# Fitting an antibody to a loop and helix of a histone deacetylase

A glycine, the only amino acid without a side chain, offers its bare backbone from a loop of our target, a histone deacetylase from Actinomycetes. The binder is an antibody Fv that meets this loop and the helical surface beside it.

Target sequence: MTTPVWYAAYGSNLSAQRFARYLEGGRAAGAQRTHPGARDATPPSGVRPVRLPGQVFFAGESSSWGGGVAYLDVAVQGEALGRAYRITDEQLADVVAQEMHREPGEIIDLPGVLAAQTLALGDGDYETLHVVGELDGEPVLTFTCPDGAAPQLGLAAPSRPYVEVIARGLLDAHDLQPREVLAYLEGLPGVRGEWTSADLRTTVLAAATAPA

Starting design: VH: DVQLQESGPSLVKPSQTLSLTCSVTGDSITNDIWSWIRKFPGNRLEYMGYVFGKSRSIYNPSLKSRISITRDTSKNQYYLDLNSVTTEDTATYYCANEKLEYWGQGTLVTVSA VL: DIVLTQSPATLSVTPGNSVSLSCRASQSVHDFLHWYQQKSHESPRLLIKYADELESGIPSRFRGRGRGTRFRLSINSVETEDFGMYFCQQSLGEIATFGGGTKLEIK

A model of the two together, with the target as the first chain:
């Protein structure tokens, strides 16, 4: 009935605690939004660091965080840092629906997305699926803006709370020192040239010293 | 390859404004944060300040009321204005990115009557 | 202001010998401490970032170590091209500061 996949997060869902709200429902600490949760609230059966093709960039306006929202541009040569959660295709559909402020209940054409390597679930800015790899013989999927939409989204600097959550997620998911997380983030479009080294460093250090 | 080139006068009279230009090639100045540094006779280095974002600037407090750093994205240039100079402002002035990875060649500015 | 104190002010060495330069911070800068070389008539050149990370293109005879308030730059088997000024720089503060420099000269 349902098929296991790896969902790769590269934004605030690098935080396993925050991602859990998309499955269980409720409100993450410090967040404005209460999530309805997925049809199946079962926790992920696996969690792994992952490296994704492309580049993360920040654009648009987040209603949850203020400032730019993380997208993945798969067309750019590069490597993005992510965290993969082993869930079902049904759960992934409900995660995407929640990102688009729709109710859980949609169905992903998984054979279609595997054949084409991409699938738009709708016309929104954050519901185009991509196959970005394979882990333990299972597909790794992520979702981002429509193909070719990156230039039109308008770069925008992410807010401090958003960057802090991302930094914490990176530190938790990867074997990285704070200075390596700093180097990764400061190179990303939307951060680059907008965030001072001092502000970004302070944010990364705050994330690194926060209680688990 | 990012390259930085300082330009401006080599001699400025006391009480005048020292004005320098940094021309950046190889990347858009919107992709980094850009600074001015100076080296005094006797080898003391001073970080003067930087410009970023939509013309936001952070300055060394020691220069606070005298310094202005601005940028012009259409020319891919950024600028230093240092007001009310004295002979103690004689130094080699460098442009660099905020992290000090890329440096211009430096330009000696002498403040003398 | 975070004050960086470098010692010695001048260090004379015969090529082939090894040296160590000190930088002391007035307060902890964690590992946000970097080392630069400046030869006569040249711009400063980044050698070591974050206390111990060798910058690309810098010879492996250069080594940085330290954390907090005490840092050292070592040069193993000094070569004639290594003579010049060496500066430490902190990036913890909103405005960077530099040490007063160590002049490395031929003995």
């Amino acid at each position: 009935m349902t098929t296991p996949v790896w969902y790769a997060a590269y934004g605030s869902n690098l935080s396993a605690q925050r991602f859990a709200r998309y499955l269980e429902g409720g409100r993450a600490a410090g967040a404005q939004r209460t999530h309805p949760g997925a049809r199946d609230a079962t926790p992920p059966s696996g969690v792994r660091p992952v490296r994704l093709p492309g580049q993360v960039f920040f654009a648009g306006e987040s209603s949850s965080w203020g400032g730019g929202v993380a997208y993945l541009d798969v067309a750019v040569q590069g490597e993005a840092l992510g965290r993969a959660y082993r869930i079902t295709d049904e759960q992934l559909a409900d995660v995407v629906a929640q990102e688009m402020h729709r109710e859980p209940g949609e169905i992903i054409d998984l054979p279609g997305v595997l054949a084409a390597q991409t699938l738009a679930l709708g016309d929104g800015d954050y519901e185009t699926l991509h196959v970005v790899g394979e882990l333990d013989g299972e597909p790794v999927l992520t979702f981002t803006c429509p193909d070719g939409a990156a230039p039109q989204l308008g770069l925008a600097a992410p807010s401090r709370p958003y960057v802090e959550v991302i930094a914490r997620g990176l530190l938790d998911a990867h074997d990285l020192q704070p200075r390596e997380v700093l180097a990764y983030l400061e190179g990303l479009p939307g951060v680059r040239g907008e965030w001072t080294s001092a502000d970004l460093r302070t944010t990364v250090l705050a994330a690194a010293t926060a209680p688990a | 390859d990012v390259q930085l080139q300082e330009s401006g006068p080599s001699l400025v009279k006391p009480s005048q404004t020292l004005s320098l230009t940094c021309s950046v090639t190889g990347d858009s100045i919107t992709n980094d944060i850009w600074s001015w540094i100076r080296k005094f006779p006797g080898n003391r280095l001073e970080y003067m300040g930087y410009v970023f974002g939509k013309s936001r600037s952070i300055y060394n407090p020691s220069l606070k009321s005298r310094i202005s750093i601005t940028r012009d994205t259409s020319k891919n240039q950024y600028y230093l204005d240092l007001n009310s100079v004295t002979t103690e402002d004689t130094a080699t002035y460098y442009c660099a990115n905020e992290k000090l990875e890329y440096w211009g060649q430096g330009t000696l500015v002498t403040v003398s009557a | 202001d975070i004050v960086l104190t470098q010692s010695p002010a001048t260090l004379s060495v015969t090529p082939g010998n090894s040296v160590s330069l000190s930088c002391r911070a007035s307060q902890s800068v964690h590992d946000f401490l970097h080392w630069y070389q400046q030869k006569s008539h040249e711009s400063p050149r980044l050698l070591i970032k974050y206390a111990d990370e060798l910058e690309s293109g810098i010879p492996s005879r250069f080594r940085g170590r330290g954390r907090g308030t005490r840092f050292r730059l070592s040069i193993n088997s000094v070569e004639t091209e290594d003579f010049g000024m060496y500066f430490c720089q902190q990036s913890l503060g909103e405005i960077a500061t530099f040490g007063g420099g160590t002049k490395l000269e031929i003995k």

Every structure and binding change here is a computed prediction, not a measurement. Binder residues carry H: for the heavy chain or L: for the light chain, and target residues have no prefix. Numbering is sequential along each chain. Each variant is built from and compared with the best design so far, called the reference.

## 1. L:Phe32Asp/L:Tyr50Ile

Does L:Phe32Asp/L:Tyr50Ile strengthen the binder's hold on the target?

Result: No, predicted binding gets much weaker. In the reference, L:Phe32 in CDR-L1 rests against Arg201, and L:Tyr50 in CDR-L2 against Arg179. Aromatic rings make good surfaces for arginine, and this variant removes both. It has no reliable pose, so neither swap can be singled out.

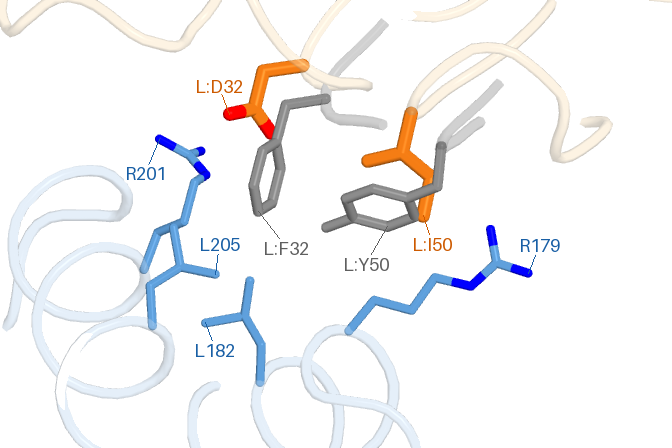
L:Phe32Asp/L:Tyr50Ile near Arg179 and Arg201, with old side chains gray, new ones orange and target residues blue. Only one of the repeated predictions is pictured each time, with dashes for its possible hydrogen bonds; a bond that most other predictions lack is treated as absent in the text.

## 2. H:Gly53Asn

Would you expect H:Gly53Asn to leave the target more firmly bound?

Result: No, it is modelled as far less firmly bound. H:Gly53 in CDR-H2 hydrogen-bonds to Gly193, backbone to backbone. The variant cannot be placed with confidence, but asparagine may disturb this close approach.

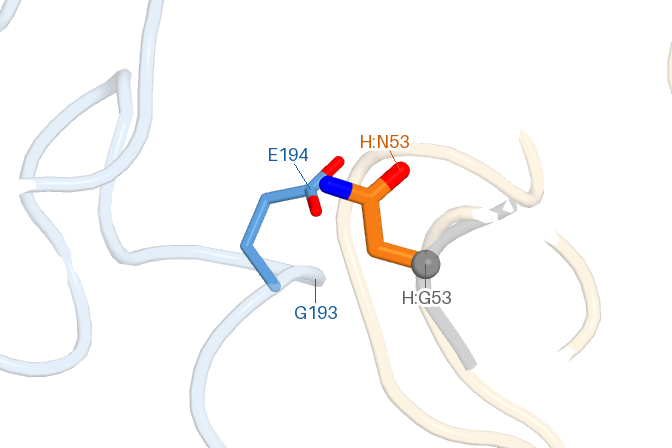
H:Gly53Asn laid onto the reference pose, beside Gly193 and Glu194.

## 3. H:Asn31Tyr/H:Gly53Pro

Is H:Asn31Tyr/H:Gly53Pro predicted to bind more strongly?

Result: No, it appears to bind much more weakly, with no dependable pose. Tyrosine adds bulk where H:Asn31 in CDR-H1 touches Arg192. Proline stiffens the backbone that bonds to Gly193 and removes its amide hydrogen. Either could be responsible.

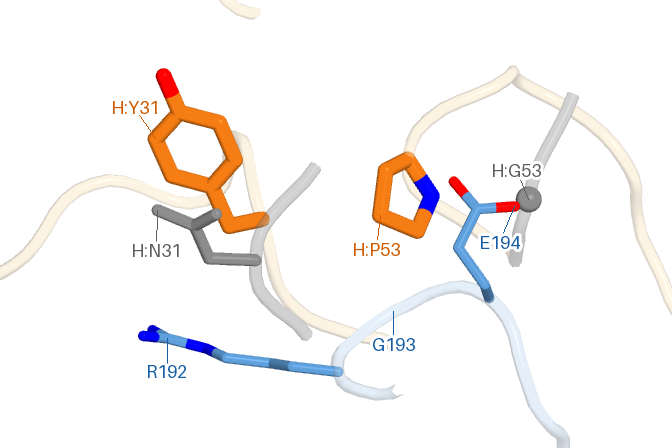
H:Asn31Tyr/H:Gly53Pro beside Arg192, Gly193 and Glu194.

## 4. H:Asn31Gln

Is H:Asn31Gln enhancing, neutral or detrimental for affinity?

Result: Strongly detrimental, in the prediction. Glutamine keeps the amide but extends it by one carbon. The fit against Arg192 may depend on length, though no trustworthy pose emerges to confirm this.

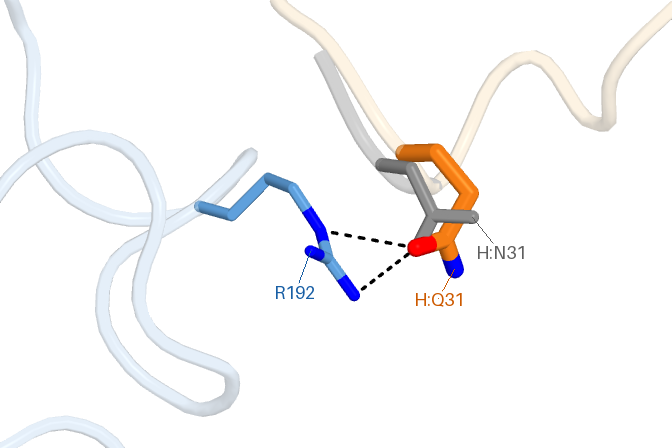
H:Asn31Gln next to Arg192.

## 5. H:Phe52Lys

What happens to affinity when H:Phe52Lys is introduced?

Result: Predicted affinity rises, and this variant becomes the reference. Where phenylalanine in CDR-H2 leans on Thr196, lysine instead hydrogen-bonds to the Glu194 backbone. A flexible donor probably suits this loop better than a ring does.

The pose also shifts. H:Asn31 gains a hydrogen bond to Arg192, while H:Glu98 and H:Lys99 settle against Thr196 and Ser197 respectively. L:Asp31 and L:Tyr50 leave Arg179 and now meet Arg201, which loses its bond to the L:Ser91 backbone.

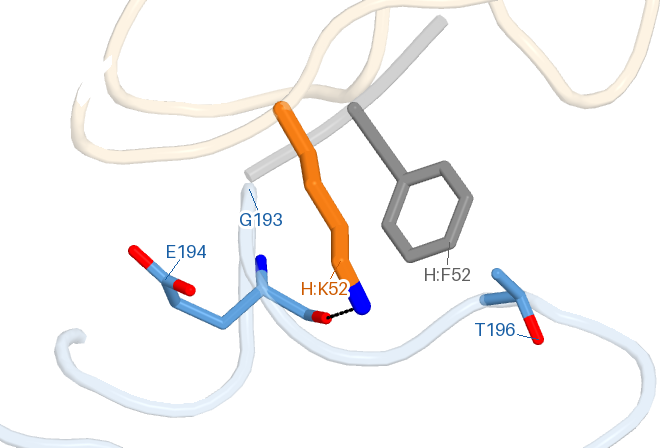
H:Phe52Lys with Gly193, Glu194 and Thr196.

## 6. L:Tyr50Arg/L:Asp52Gly

In which direction, if any, does L:Tyr50Arg/L:Asp52Gly move binding?

Result: Sharply downward, as computed. L:Tyr50 lies against Arg201, so an arginine here could bring like charges together. L:Asp52 has no lasting target contact, but glycine might loosen CDR-L2. Without a credible pose, both ideas remain guesses.

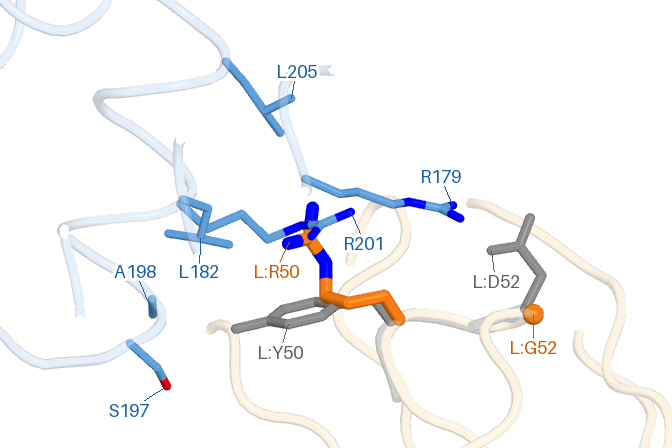
L:Tyr50Arg/L:Asp52Gly laid onto the reference pose, near Arg179, Ala198 and Arg201.

## 7. H:Asn31Asp/L:Asp31Leu

Does H:Asn31Asp/L:Asp31Leu tighten the hold on the target?

Result: No, predicted binding weakens greatly, and the pose is uncertain. Aspartate looks like a reasonable partner for Arg192, to which H:Asn31 hydrogen-bonds. Leucine, however, cannot keep the salt bridge from L:Asp31 to Arg201. That loss is a plausible cause, but the swaps are not tested separately.

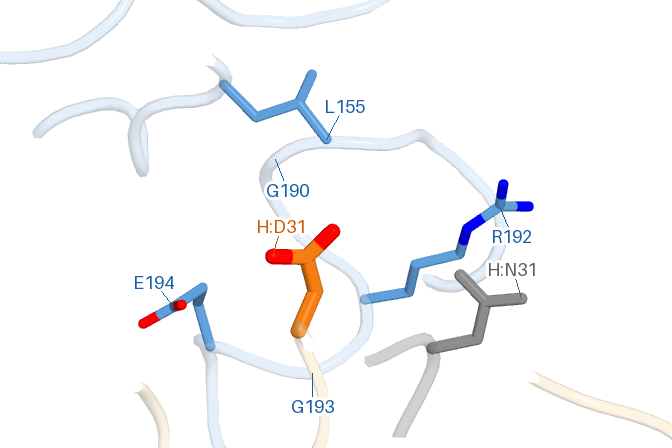
H:Asn31Asp laid onto the reference pose, near Arg192 and Gly193.

## 8. H:Lys52Phe/H:Lys99Asp

Do you think H:Lys52Phe/H:Lys99Asp holds the target more firmly than the reference does?

Result: No, far less firmly by prediction, with no convincing pose. Restoring phenylalanine removes the donor to the Glu194 backbone. In CDR-H3, H:Lys99 forms a salt bridge with Glu186 and touches Ser197, so aspartate would likely turn attraction into repulsion.

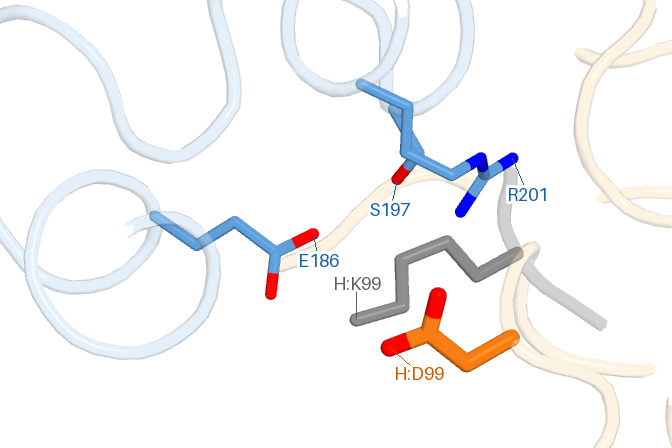
H:Lys99Asp with Glu186, Ser197 and Arg201.

## 9. H:Ile33Thr

Is H:Ile33Thr predicted to bind more strongly?

Result: No, it appears to bind far more weakly. H:Ile33 in CDR-H1 lies across Gly193, Glu194 and Thr196. Smaller and more polar, threonine probably covers that stretch poorly, although its placement is unresolved.

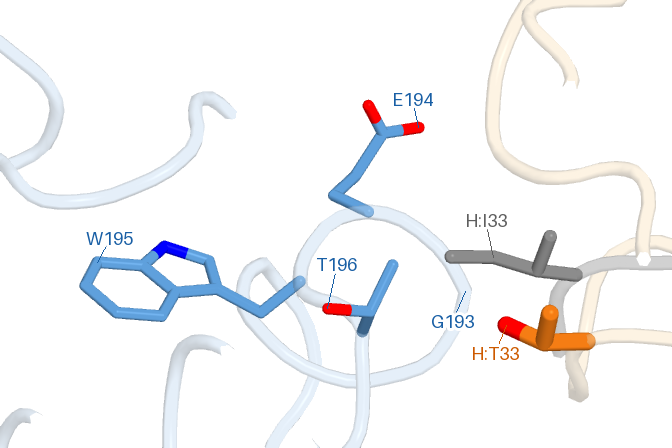
H:Ile33Thr beside Gly193, Glu194 and Thr196.

## 10. H:Asp32Asn/L:Tyr50Glu

How would you classify H:Asp32Asn/L:Tyr50Glu: enhancing, neutral or detrimental?

Result: Enhancing for predicted affinity, so both swaps join the reference. H:Asn32 only grazes Gly193, like the aspartate it replaces, and L:Glu50 takes over the contact with Arg201. A negative charge may suit that arginine, but no new salt bridge appears. Indeed, L:Glu53 loses its bridge to Arg201, and H:Glu98 its bond to the Ser197 side chain. The contacts do not explain the gain.

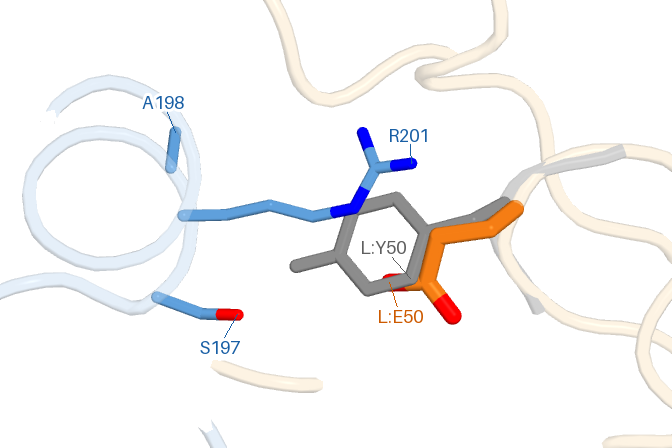
L:Tyr50Glu near Ser197, Ala198 and Arg201.

## 11. H:Ile33Tyr

What happens to affinity with H:Ile33Tyr?

Result: Computed affinity falls steeply, and no clear pose is found. Tyrosine may be too large for the space isoleucine fills against Gly193, Glu194 and Thr196. Since threonine also fares badly, both size and nonpolar character seem to matter.

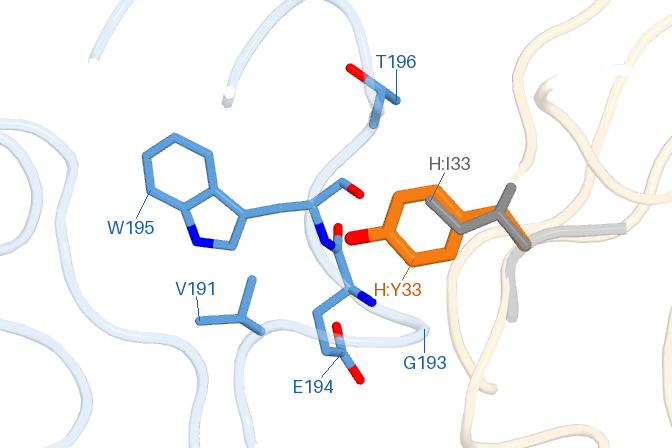
H:Ile33Tyr laid onto the reference pose, beside Gly193, Glu194 and Thr196.

## 12. H:Ser55Gly/H:Glu101Asp

Which way, if at all, does binding move with H:Ser55Gly/H:Glu101Asp?

Result: Upward: predicted binding improves, and both swaps are carried forward. Neither position touches the target consistently, before or after. Yet the backbones of H:Gly53 and H:Lys54 gain hydrogen bonds to Glu194, and the H:Lys54 side chain bonds to the Leu155 backbone. Glycine may let CDR-H2 bend into a better fit, though the shorter acid in CDR-H3 could also contribute.

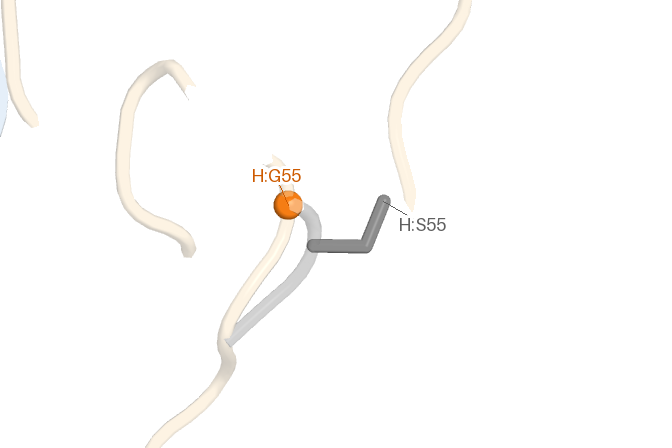
H:Ser55Gly, with no target residue close enough to be drawn.

## 13. H:Ile33Thr

Does H:Ile33Thr strengthen binding in the updated reference?

Result: No, predicted binding is again much weaker, with no reliable pose. Isoleucine still spans Gly193, Glu194 and Thr196 in the reference, and the added hydrogen bonds nearby apparently cannot replace that packing.

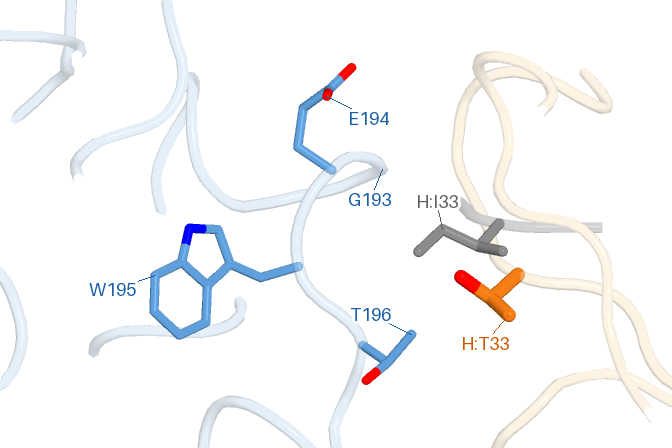
H:Ile33Thr with Gly193, Glu194, Trp195 and Thr196.

## 14. H:Gly53Val/L:Phe32Met

Would you expect H:Gly53Val/L:Phe32Met to grip the target more firmly?

Result: No, the modelled grip is less firm. Valine keeps the backbone bond to Gly193 and presses on Gly193 and Glu194, but loses the hydrogen bond to Glu194. Methionine retains the contacts with Ala198 and Arg201 and adds Thr202. Elsewhere, H:Glu98 regains its bond to the Ser197 side chain, and L:Glu50 forms a salt bridge with Arg201. Losing the Glu194 bond or the aromatic ring may outweigh these additions.

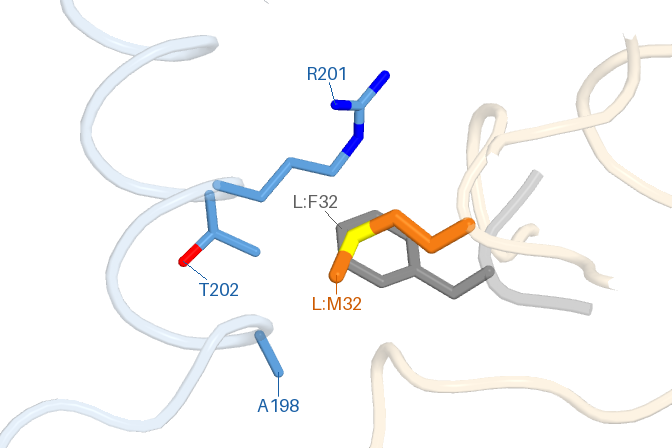
L:Phe32Met with Ala198, Arg201 and Thr202.

## 15. H:Tyr50Leu/H:Gly53Ser

Is H:Tyr50Leu/H:Gly53Ser predicted to bind more strongly?

Result: No, it appears to bind more weakly. Leucine in CDR-H2 still touches Thr196, while serine keeps glycine's bonds and adds its own to Gly193 and Glu194. H:Glu98 bonds to the Ser197 side chain, L:His30 meets Leu205, and L:Asp31 pairs with Arg179. However, H:Asn31 lets go of Arg192, and H:Glu98 lifts off Thr196, which may cost more than the new contacts return.

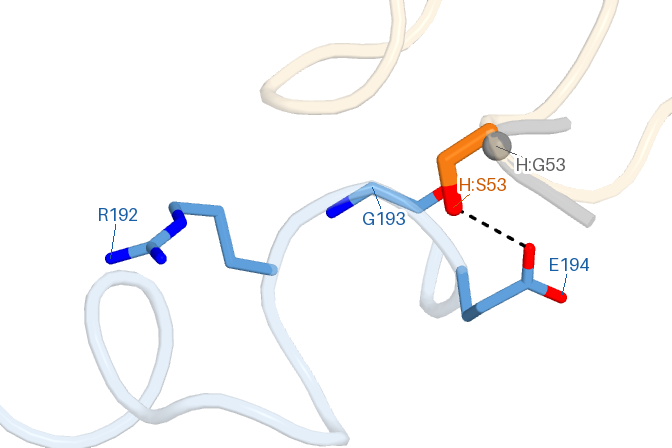
H:Gly53Ser beside Arg192, Gly193 and Glu194.

## 16. H:Gly53Thr/H:Glu98Gln

Is H:Gly53Thr/H:Glu98Gln enhancing, neutral or detrimental?

Result: Severely detrimental to computed affinity. Threonine, branched like valine, keeps the Gly193 bond and nestles against that residue but gives up the Glu194 bond. Glutamine in CDR-H3 preserves the contacts with Thr196 and Ser197 and adds a bond to the latter's side chain. L:Glu50 gains a salt bridge to Arg201, while L:Phe32 leaves Ala198. Crowding in CDR-H2 or the lost charge in CDR-H3 could underlie the drop.

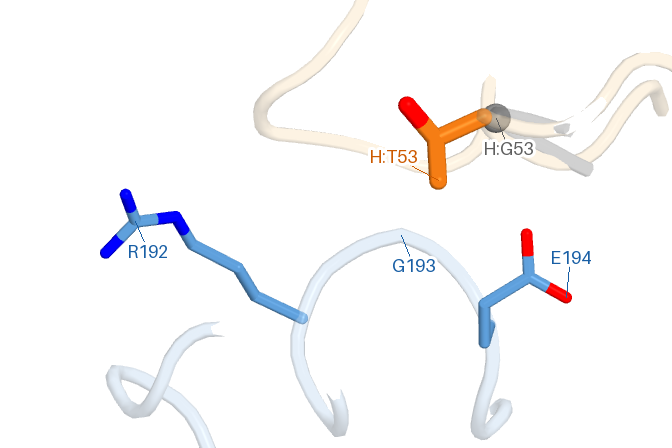
H:Gly53Thr beside Arg192, Gly193 and Glu194.

## 17. H:Lys54Gln

What happens to affinity when H:Lys54Gln is introduced?

Result: Predicted affinity holds about steady, and the reference keeps lysine. Glutamine loses the bond to Leu155 but retains both the packing and the backbone bond with Glu194, while H:Glu98 picks up a bond to Ser197. The Leu155 contact thus seems minor or readily offset.

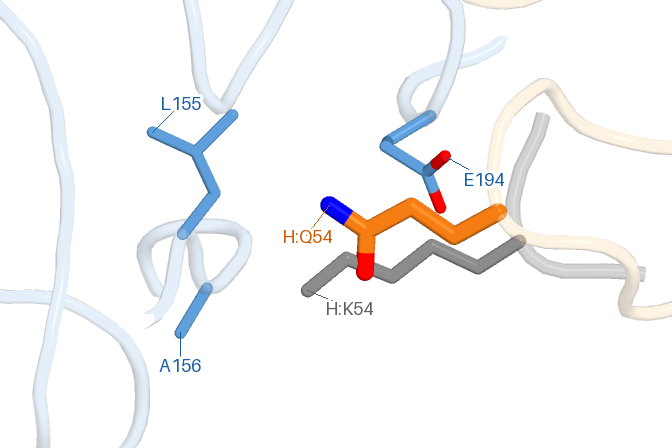
H:Lys54Gln near Leu155, Ala156 and Glu194.

## What this target wants

The best design is variant 12, which carries H:Asp32Asn/H:Phe52Lys/H:Ser55Gly/H:Glu101Asp/L:Tyr50Glu. It is predicted to bind far better than the start, through a confidently modelled interface.

Final design: VH: DVQLQESGPSLVKPSQTLSLTCSVTGDSITNNIWSWIRKFPGNRLEYMGYVKGKGRSIYNPSLKSRISITRDTSKNQYYLDLNSVTTEDTATYYCANEKLDYWGQGTLVTVSA VL: DIVLTQSPATLSVTPGNSVSLSCRASQSVHDFLHWYQQKSHESPRLLIKEADELESGIPSRFRGRGRGTRFRLSINSVETEDFGMYFCQQSLGEIATFGGGTKLEIK

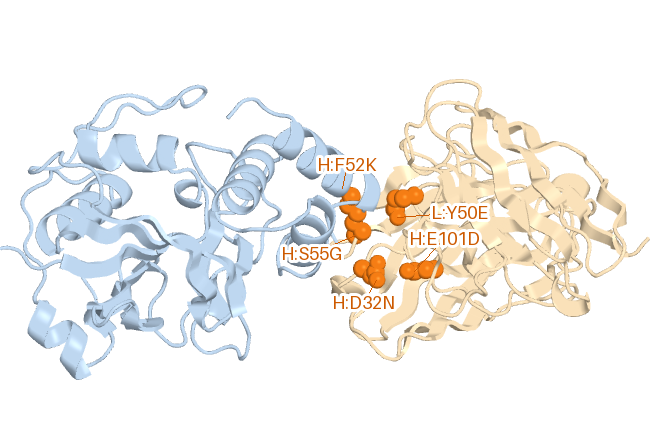
The whole final complex, with the target pale blue, the binder pale orange and side chains that differ from the start as orange spheres.

The predictions favor a heavy chain that closely follows the target loop from Arg192 to Thr196. That means a short amide at H:Asn31, medium-sized nonpolar packing at H:Ile33, and a flexible donor at H:Lys52 for the Glu194 backbone. They also favor H:Gly53, since every variant replacing it fares worse, although only asparagine is tested alone. H:Lys54 tolerates glutamine, and H:Gly55 with H:Asp101 appears to help indirectly.

Further along, the favored design keeps H:Tyr50 on Thr196, H:Glu98 at Ser197 and the positive H:Lys99 opposite Glu186. It surrounds Arg201 with the ring of L:Phe32 and the acids L:Asp31 and L:Glu50. These preferences come from paired swaps and are less certain.

The predictions argue against resizing H:Asn31 or H:Ile33, adding a side chain at H:Gly53, and facing Glu186 or Arg201 with a like charge. They also caution against collecting new contacts at the expense of those on the target loop.